User: The target is an isochorismatase-like domain-containing protein from bacteria, and the binder is a nanobody, numbered sequentially along its chain.

Target sequence: MGELQLDMNKTAVMAMDFQKAIVTGVSMAQERGVVRKAKVVLDAARKAGLPVVHVVLQFREGHPEVSPRNQMFSILKQMGMFVAGRDEAKIDESLGPLKGDIIVTRPRVSAFYNSDLSSILNARGVDTVVLMGISTNWVVEGTARHAADADYRVIVLEDCCAGITQEAHDASVANILSQIAEVSTSEVFLAALC

Starting binder sequence: DVQLQESGGGLVQAGGSLRLSCAASGSYIPPDNMGWWRQAPGKEREFVARISKAGDTYLADSVKGRFTISIDSAENTLALQMNRLKPEDTAVYYCFAFGYDIYWGQGTQVTVSS

Predicted complex (target, then binder):
Amino acid sequence: MGELQLDMNKTAVMAMDFQKAIVTGVSMAQERGVVRKAKVVLDAARKAGLPVVHVVLQFREGHPEVSPRNQMFSILKQMGMFVAGRDEAKIDESLGPLKGDIIVTRPRVSAFYNSDLSSILNARGVDTVVLMGISTNWVVEGTARHAADADYRVIVLEDCCAGITQEAHDASVANILSQIAEVSTSEVFLAALC
Amino acid sequence: DVQLQESGGGLVQAGGSLRLSCAASGSYIPPDNMGWWRQAPGKEREFVARISKAGDTYLADSVKGRFTISIDSAENTLALQMNRLKPEDTAVYYCFAFGYDIYWGQGTQVTVSS
């Protein structure tokens, strides 16, 4: 078991896309108990005084943020998915948000792209991001790539992530995340807070 | 694996009605969102309607007021009631279920004669 050393003044925890439709729609997330593990991590992070950021995929009524040229996101618009305020778009209630938690809305794959995430992290002097979410091969990998390009220290809690499939998850971890991030676990992270 | 089986397609005169059904089978727990896409000859696939297990529905603007989607969660069957059909509704209709990936049926042809 590797040790993880954190600067508590420069570290934020990001829980990405733990939304009701995504949690129930990705069987790997259910099979791995990703929400239960994420809850333990978020509770500990709050107690330790780390910023907790919830990242959500969400659009205004009519999806004005979505271009018809965008293949993936135009499908979501056509299906009317993730409209703000609808139950399917809400964060799993066991995770929050709680008072003091921050919510960032992402209109694309990366939590950084066209969002206020950079402003929030910069205002708090954060240079280290701890990532967990669904799916590993989309929002987690996309955000990790952006964060690495922006010179953040990136930590991924692999056991708090689920891919679209197990194969997609494993490929993302082995081929991308292991090269640009510290791939760790909830257990190791929790030990670092003690 | 989830298998999706469509039925109820056919030929109908403009102004008529059809009811499509989709049955899900397999050991996989059905996902929260099931629905229909369609593809007319020479056109891109387009979304028609979806419904969640909780009964929340969303329909494409082109079919609102004419089509109704429903699900029998006890039987895992999805229905699309199509009323006041137009020649523009002519397409292959695909049942889908959103899960790890999007599961598609093989499609059922709907032809609306003018």
């Amino acid at each position: 078991m590797g040790e993880l050393q954190l600067d508590m003044n420069k570290t934020a925890v990001m829980a990405m896309d733990f939304q009701k439709a995504i949690v129930t729609g990705v069987s790997m997330a259910q099979e791995r108990g990703v929400v239960r593990k994420a809850k333990v991590v978020l509770d500990a992070a709050r107690k330790a005084g780390l910023p907790v950021v919830h990242v959500v995929l969400q659009f205004r009524e009519g999806h004005p943020e979505v271009s018809p040229r965008n293949q993936m996101f135009s499908i979501l618009k056509q299906m009317g998915m993730f409209v703000a305020g609808r139950d399917e778009a809400k964060i799993d209630e066991s995770l929050g948000p709680l008072k003091g938690d921050i919510i960032v809305t992402r209109p694309r794959v990366s939590a950084f792209y066209n969002s206020d995430l950079s402003s929030i992290l910069n205002a708090r002097g954060v240079d280290t991001v701890v990532l967990m979410g669904i799916s590993t091969n989309w929002v987690v990998e996309g955000t990790a790539r952006h964060a690495a390009d922006a010179d953040y220290r990136v930590i991924v809690l692999e056991d708090c992530c689920a891919g679209i499939t197990q194969e997609a998850h494993d490929a993302s971890v082995a081929n991308i995340l292991s090269q640009i991030a510290e791939v760790s676990t909830s257990e190791v992270f929790l030990a670092a807070l003690c | 694996d989830v298998q999706l089986q469509e039925s109820g397609g056919g030929l109908v005169q403009a102004g008529g009605s059809l009811r499509l059904s989709c049955a899900a089978s397999g050991s996989y727990i059905p996902p929260d969102n099931m629905g229909w896409w369609r593809q007319a000859p020479g056109k891109e696939r387009e979304f028609v309607a979806r419904i969640s297990k909780a009964g929340d529905t969303y329909l494409a603007d082109s079919v609102k007021g004419r089509f109704t989607i429903s699900i029998d969660s006890a039987e895992n069957t999805l229905a699309l009631q199509m009323n006041r059909l137009k020649p523009e509704d002519t397409a292959v209709y695909y049942c889908f279920a959103f899960g790890y990936d999007i599961y598609w049926g093989q499609g059922t042809q709907v032809t609306v004669s003018s």

Expert: Structures and outcomes here are both computed: "better" and "worse" reflect predicted interface scores, not measured affinities.

User: Consider D to T at position 32, in CDR1. Does it raise, lower or preserve predicted binding?

Expert: It roughly preserves it, so the starting design remains the incumbent. D32 hydrogen-bonds to the target's T24; T32 swaps that bond for packing against the same residue. Probably a small polar side chain serves about as well as a charged one here.

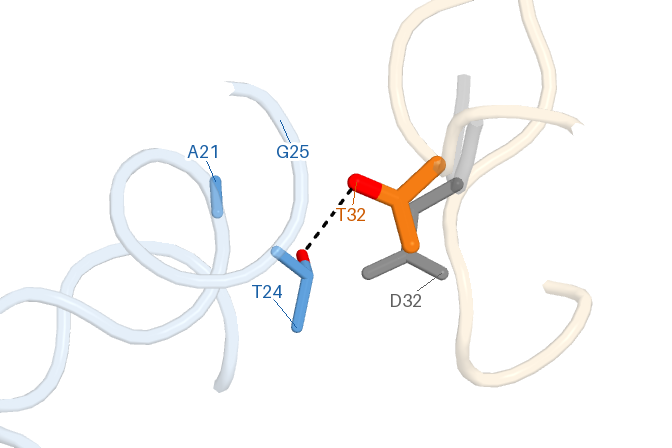
D to T at position 32, with the old side chain gray, the new one orange, and target residues A21, T24 and G25 blue. Each close-up shows one of several predicted models, with close polar atoms joined by dashes; only those that persist from model to model count as bonds in the text.

User: Does R to K at position 50, in CDR2, improve predicted complementarity with the target?

Expert: No, predicted binding is far worse, and the incumbent stays. R50's side chain hydrogen-bonds to the backbone of target residues M79 and G80, packs on M79 and M81, and forms a salt bridge with E88, despite sitting near the like-charged R86. K50's placement is too uncertain to read. Lysine keeps the positive charge, so charge alone is probably not enough.

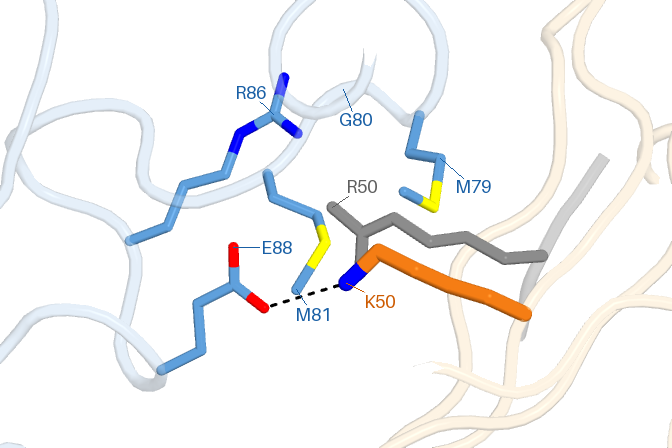
R to K at position 50, near target residues M79, G80, M81, R86 and E88.

User: True or false: R to L at position 50, with G to D at position 99 in CDR3, is predicted to make a weaker binder.

Expert: True, a far weaker one, and it is set aside. Leucine cannot make R50's salt bridge to target E88 or its side-chain hydrogen bonds, which likely hurts. G99 only brushes the target's G25, and what D99 adds can't be separated out, because the model settles on no reliable pose.

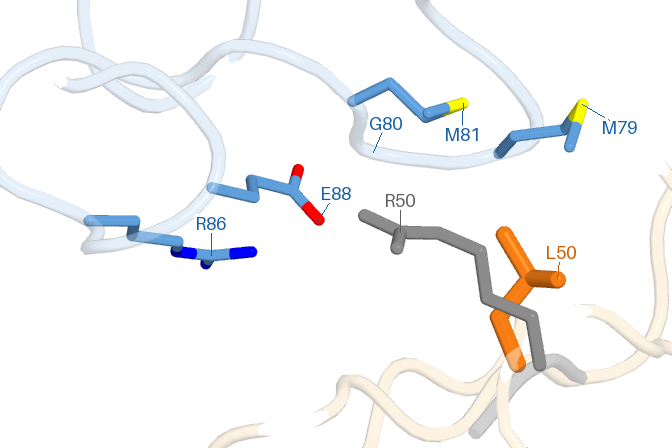
R to L at position 50, laid onto the earlier design's pose, near target residues M79, G80, M81, R86 and E88.

User: Consider a candidate with three substitutions: N to Q at position 33 in CDR1, plus R to Y at position 50 and Y to V at position 58 in CDR2. What happens to predicted binding?

Expert: It drops sharply, and the incumbent holds. N33 makes only slight contact with target M81 and E88, while Y58 packs on M79 and G80. Tyrosine at 50 has no positive charge to offer E88, a plausible part of the loss, but the three changes can't be told apart and the new contacts are unreliable.

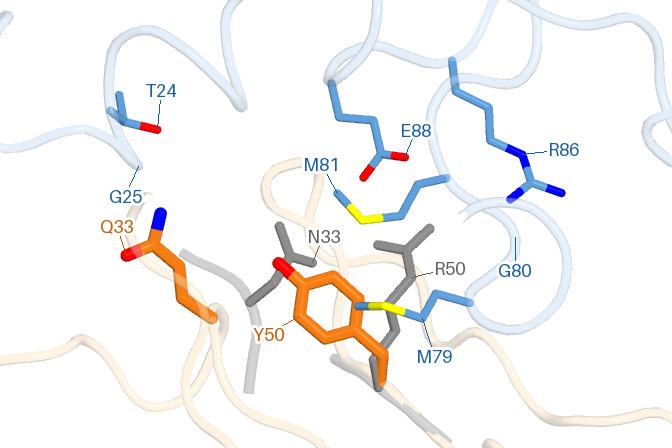
R to Y at position 50 and N to Q at position 33, laid onto the earlier design's pose, near target residues including T24, M79, M81 and E88.

User: Does pairing D to I at position 32 with Y to G at position 100, in CDR3, improve the predicted fit?

Expert: No, it worsens, and neither change is kept. I32 loses the hydrogen bond to target T24 and only grazes A21 and G25. Y100 packs on I164; G100 has no side chain to do so and merely skims W138. The binder also shifts on the target, bringing its F98 against M79. Lost contact at both positions may explain the result, but the pair isn't separated.

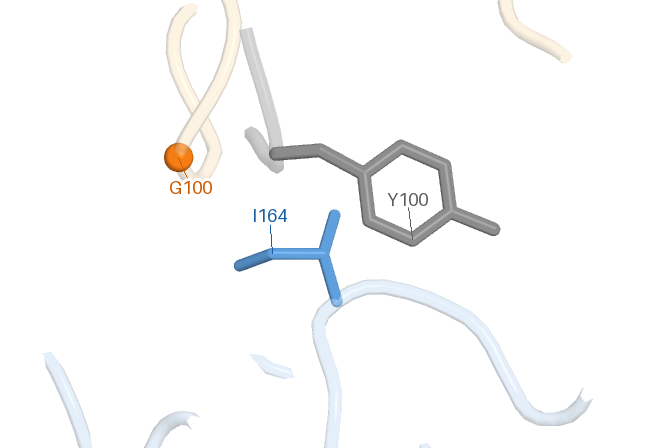
Y to G at position 100, with the old binder laid onto the new pose, near target residue I164.

User: True or false: D to Q at position 32, Y to D at position 58 and Y to F at position 100 together are predicted to weaken the binder.

Expert: True, by a large margin, so the incumbent is unchanged. Y58 had packed on target M79 and G80, and a small charged aspartate is probably a poor replacement for that aromatic surface. With no dependable pose for the candidate, the blame can't be divided.

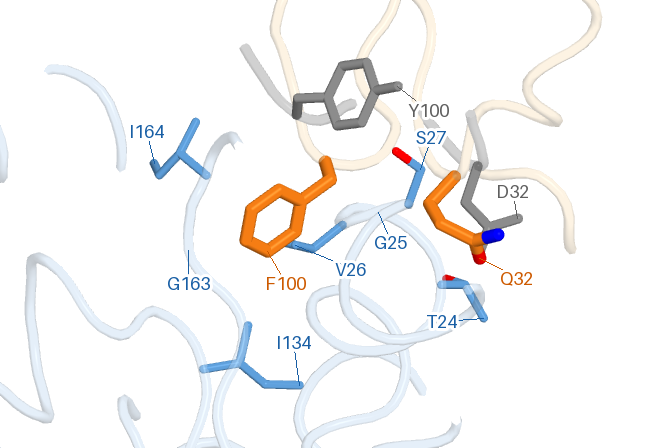
Y to F at position 100 and D to Q at position 32, laid onto the earlier design's pose, near target residues including T24, G25, I134 and I164.

User: Consider G to T at position 99 alone. Does predicted binding rise, fall or hold?

Expert: It holds at about the same level, and the incumbent stays. T99 packs on target G25, which glycine only brushed. Elsewhere, F98 now packs on M79, and Y100 hydrogen-bonds to D17 and R106. The contacts don't explain why these apparent gains bring no predicted benefit.

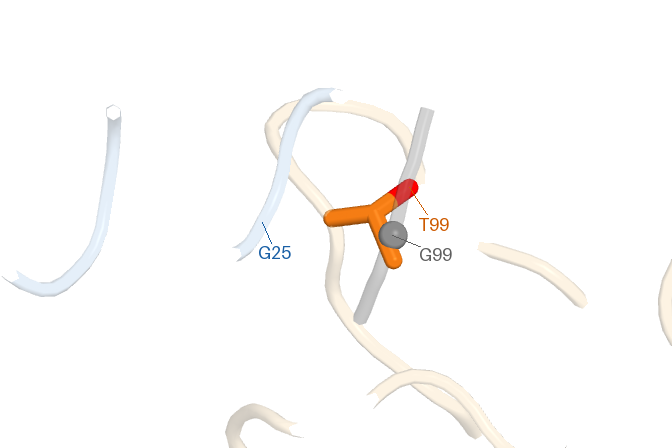
G to T at position 99, near target residue G25.

User: Does K to S at position 53, in CDR2, with F to W at position 98, in CDR3, improve predicted complementarity?

Expert: Yes, predicted binding improves, and both substitutions carry forward in a new incumbent. K53 and F98 had no steady target contact. S53 now lightly touches K20, A21 and T24, while W98 packs on I22, L76, M79, M81 and F82. A large aromatic ring probably suits that greasy patch, though the pair was tried together. Y100 also gains packing on I22 and hydrogen bonds to D17 and R106.

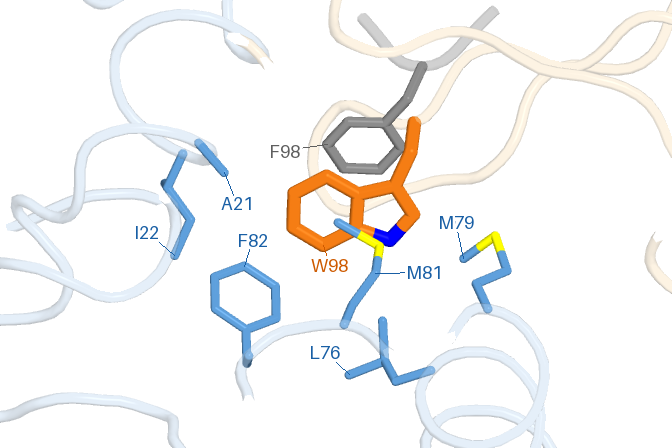
F to W at position 98, near target residues I22, L76, M79, M81 and F82.

User: True or false: S to R at position 53, with G to L at position 99, is predicted to weaken this incumbent.

Expert: True, it comes out worse and is dropped. R53 loses serine's light contacts with the target. L99 does pack on G25 and I164, and P30 and F96 gain contacts too, but W98 lets go of I22. Disturbing that tryptophan may cost more than the leucine brings; which substitution is responsible is unknown.

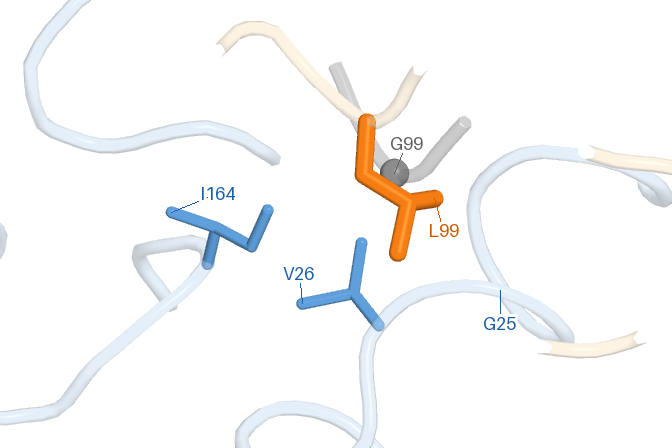
G to L at position 99, near target residues G25, V26 and I164.

User: Consider Y to N at position 28 in CDR1, R to K at position 50 and F to M at position 96 in CDR3. Raise, lower or preserve?

Expert: Predicted binding falls far, and the incumbent remains. This time the pose is readable. K50 still packs on target M79 and M81 but loses arginine's hydrogen bonds to the backbone of M79 and G80 and its salt bridge with E88, a likely contributor. M96 keeps its packing on M79, and residue 28 makes only slight contact either way. Y100 also loses a hydrogen bond to the backbone of I134.

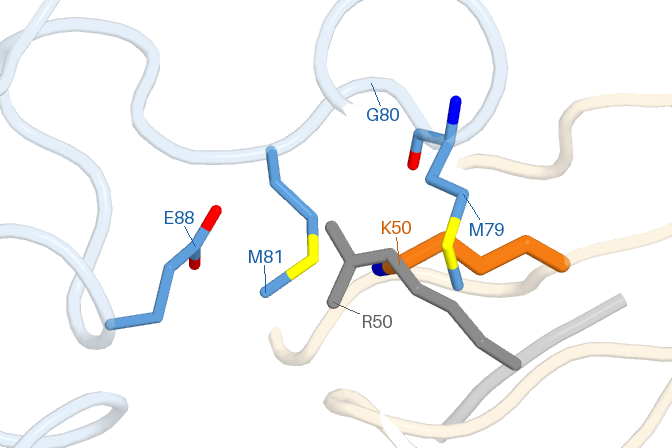
R to K at position 50, near target residues M79, G80, M81 and E88.

User: Does Y to S at position 28 with R to H at position 50 improve the predicted interface?

Expert: No, it is far worse, and the incumbent is kept. Y28 barely meets target S27, so the larger stake is at 50, where histidine is smaller than arginine and often uncharged. That makes it a doubtful partner for E88, although the unreliable pose leaves this unconfirmed.

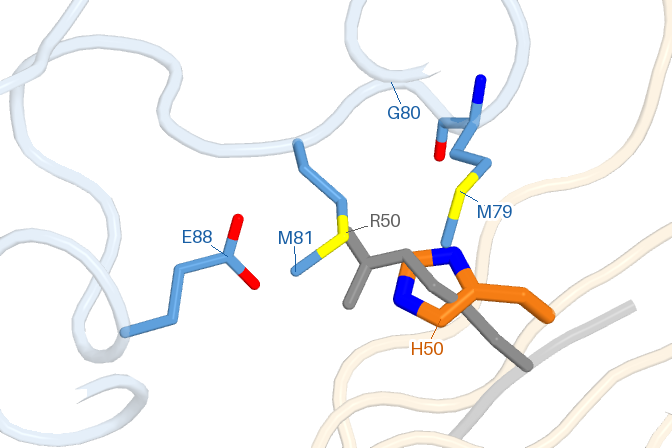
R to H at position 50, near target residues M79, G80, M81 and E88.

User: True or false: F to W at position 96 with Y to F at position 100 is predicted to make a weaker binder.

Expert: True, it is weaker, and neither substitution is adopted. W96 still packs on target M79. Y100 hydrogen-bonds to D17 and R106 and packs broadly, including on I22, M72, I134 and W138; F100 packs only on L57, M72 and W138. Phenylalanine lacks the hydroxyl, which probably matters beside those charged residues. W98 also loses L76, so the cause stays shared.

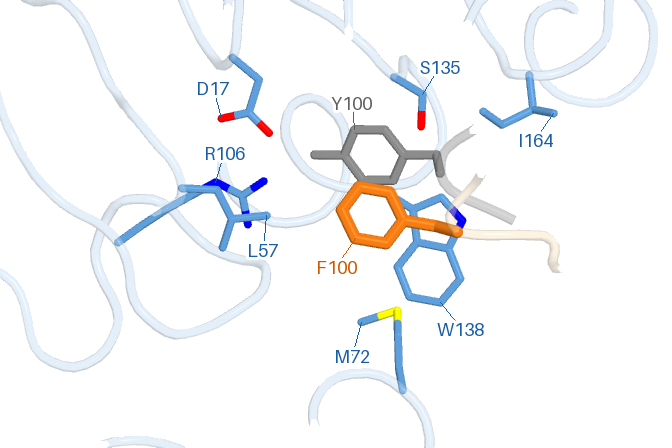
Y to F at position 100, near target residues D17, M72, R106, W138 and I164.

User: Consider R to M at position 50 with the same Y to F at position 100. Where does predicted binding go?

Expert: Well down, leaving the incumbent in place. Methionine is long and flexible but uncharged, so it can't replace the salt bridge with target E88. F100 again lacks tyrosine's hydroxyl. Either could contribute, and no trustworthy pose shows which does.

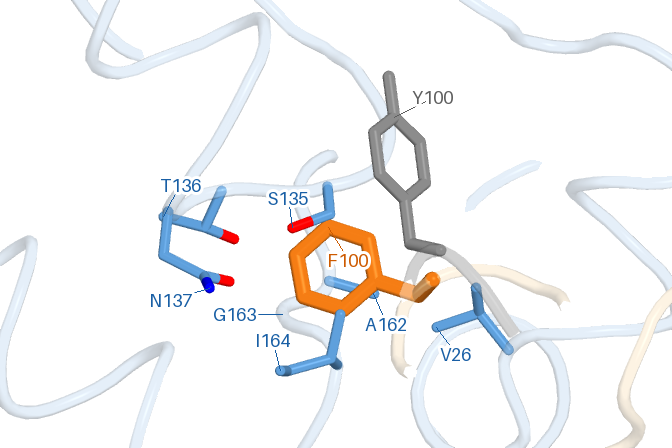
Y to F at position 100, laid onto the earlier design's pose, near target residues including V26, S135, N137 and I164.

User: Does P to F at position 31, in CDR1, improve predicted complementarity?

Expert: Yes, predicted binding improves, and F31 joins the incumbent. Yet neither P31 nor F31 has a steady contact with the target. The visible gains are nearby: S52 packs on E88 and S53 on A21. Any effect of F31 is therefore probably indirect, and the contacts don't show how it arises.

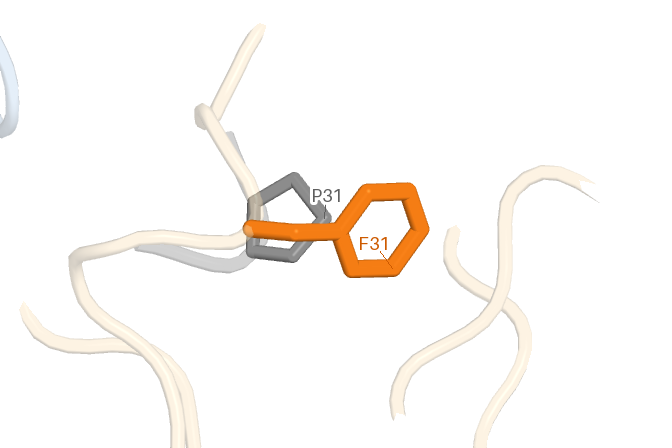
P to F at position 31, with no target residue close enough to be drawn.

User: True or false: Y to I at position 58, Y to F at position 100 and I to Y at position 102, in CDR3, are together predicted to weaken the binder.

Expert: True, it becomes far weaker, and the incumbent stays. Y58 now packs on target R86, whereas I58 only grazes M79. F100 loses the hydrogen bonds to D17 and R106. Y102 gains M72, by packing and by a hydrogen bond to its backbone, but N33 loses its hydrogen bonds to A21 and T24. Lost polar contacts plausibly outweigh the gain, with no single culprit isolated.

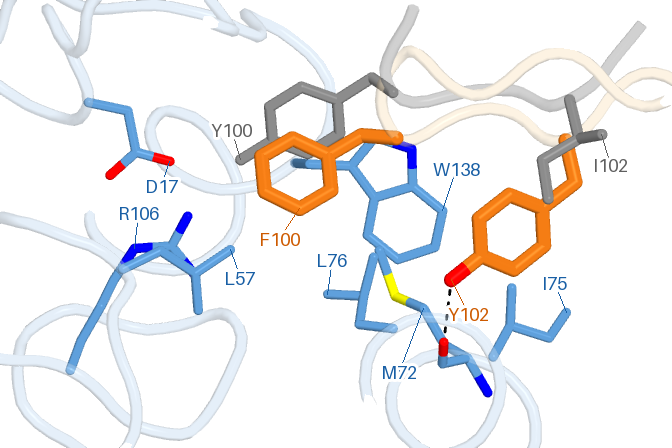
Y to F at position 100 and I to Y at position 102, near target residues including D17, M72, I75, R106 and W138.

User: Consider D to I at position 32, A to L at position 54 in CDR2 and Y to G at position 100. Raise, lower or preserve?

Expert: It raises predicted binding, and all three carry forward. D32 had no steady contact in this incumbent; I32 packs on target A21, I22, V26 and F82. L54 extends alanine's packing on D87 to K20, A21, T24 and E88. G100 gives up Y100's hydrogen bonds and wide packing, and N33 trades its hydrogen bonds for packing on M81 as the binder shifts. The new greasy contacts probably compensate. I32 and G100 together lost ground in the original background, so their value seems to depend on context.

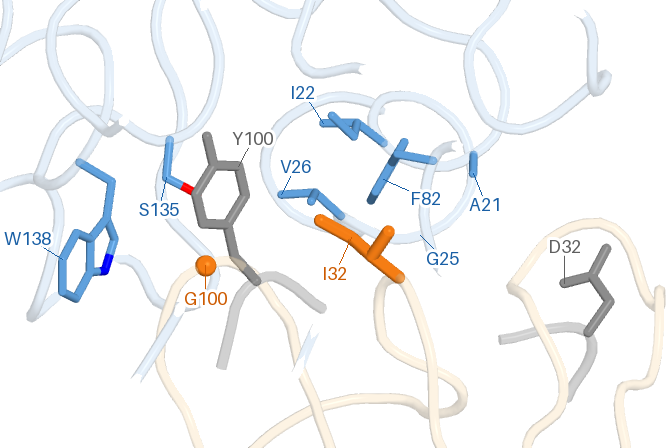
Y to G at position 100 and D to I at position 32, near target residues A21, I22, V26, F82, S135 and W138.

User: Which design ends up best, and what does this target want from a binder?

Expert: The last candidate is the overall best, predicted to be far better than the start. It carries F31, I32, S53, L54, W98 and G100.

Final binder sequence: DVQLQESGGGLVQAGGSLRLSCAASGSYIPFINMGWWRQAPGKEREFVARISSLGDTYLADSVKGRFTISIDSAENTLALQMNRLKPEDTAVYYCFAWGGDIYWGQGTQVTVSS

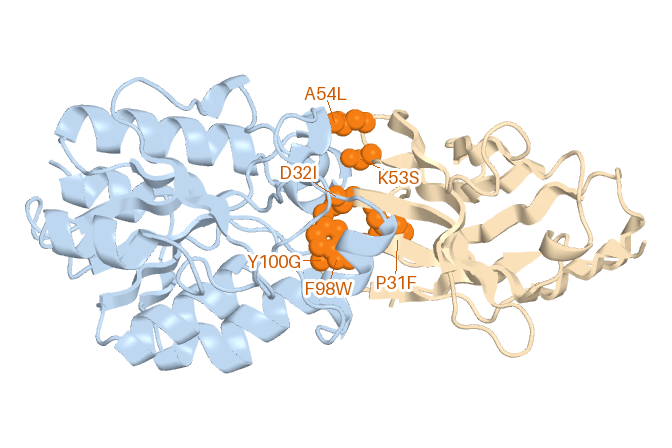
The whole final complex, with the target pale blue, the binder pale orange, and the side chains that differ from the start as orange spheres.

The predictions favor keeping arginine at position 50 above all. It bonds to the backbone of target M79 and G80 and pairs with E88. Every replacement tried, K, L, Y, H or M, ranks far worse, and lysine does so even alone.

Around it, the target's greasy surface appears to want bulky, nonpolar side chains: W98 against L57, L76, M81 and F82, I32 against A21, I22, V26 and F82, and L54 beside A21 and T24. W98 and L54 were tested only in combinations, and I32 helped only in the later background. W37 and F47, never varied, pack on Q78 and M79.

Small residues look adequate at 53, where serine reaches A21 and T24, and at 99, where threonine changes little and glycine's backbone bonds to S135. Larger or charged choices there came only in losing combinations.

Y58 is best left alone: V, D and I all appeared in far worse candidates, though never by themselves. At 100, phenylalanine always accompanied a loss, while glycine lost once and won once, so treat that position together with its neighbors. Above all, avoid trading away the arginine at 50 for size or charge alone.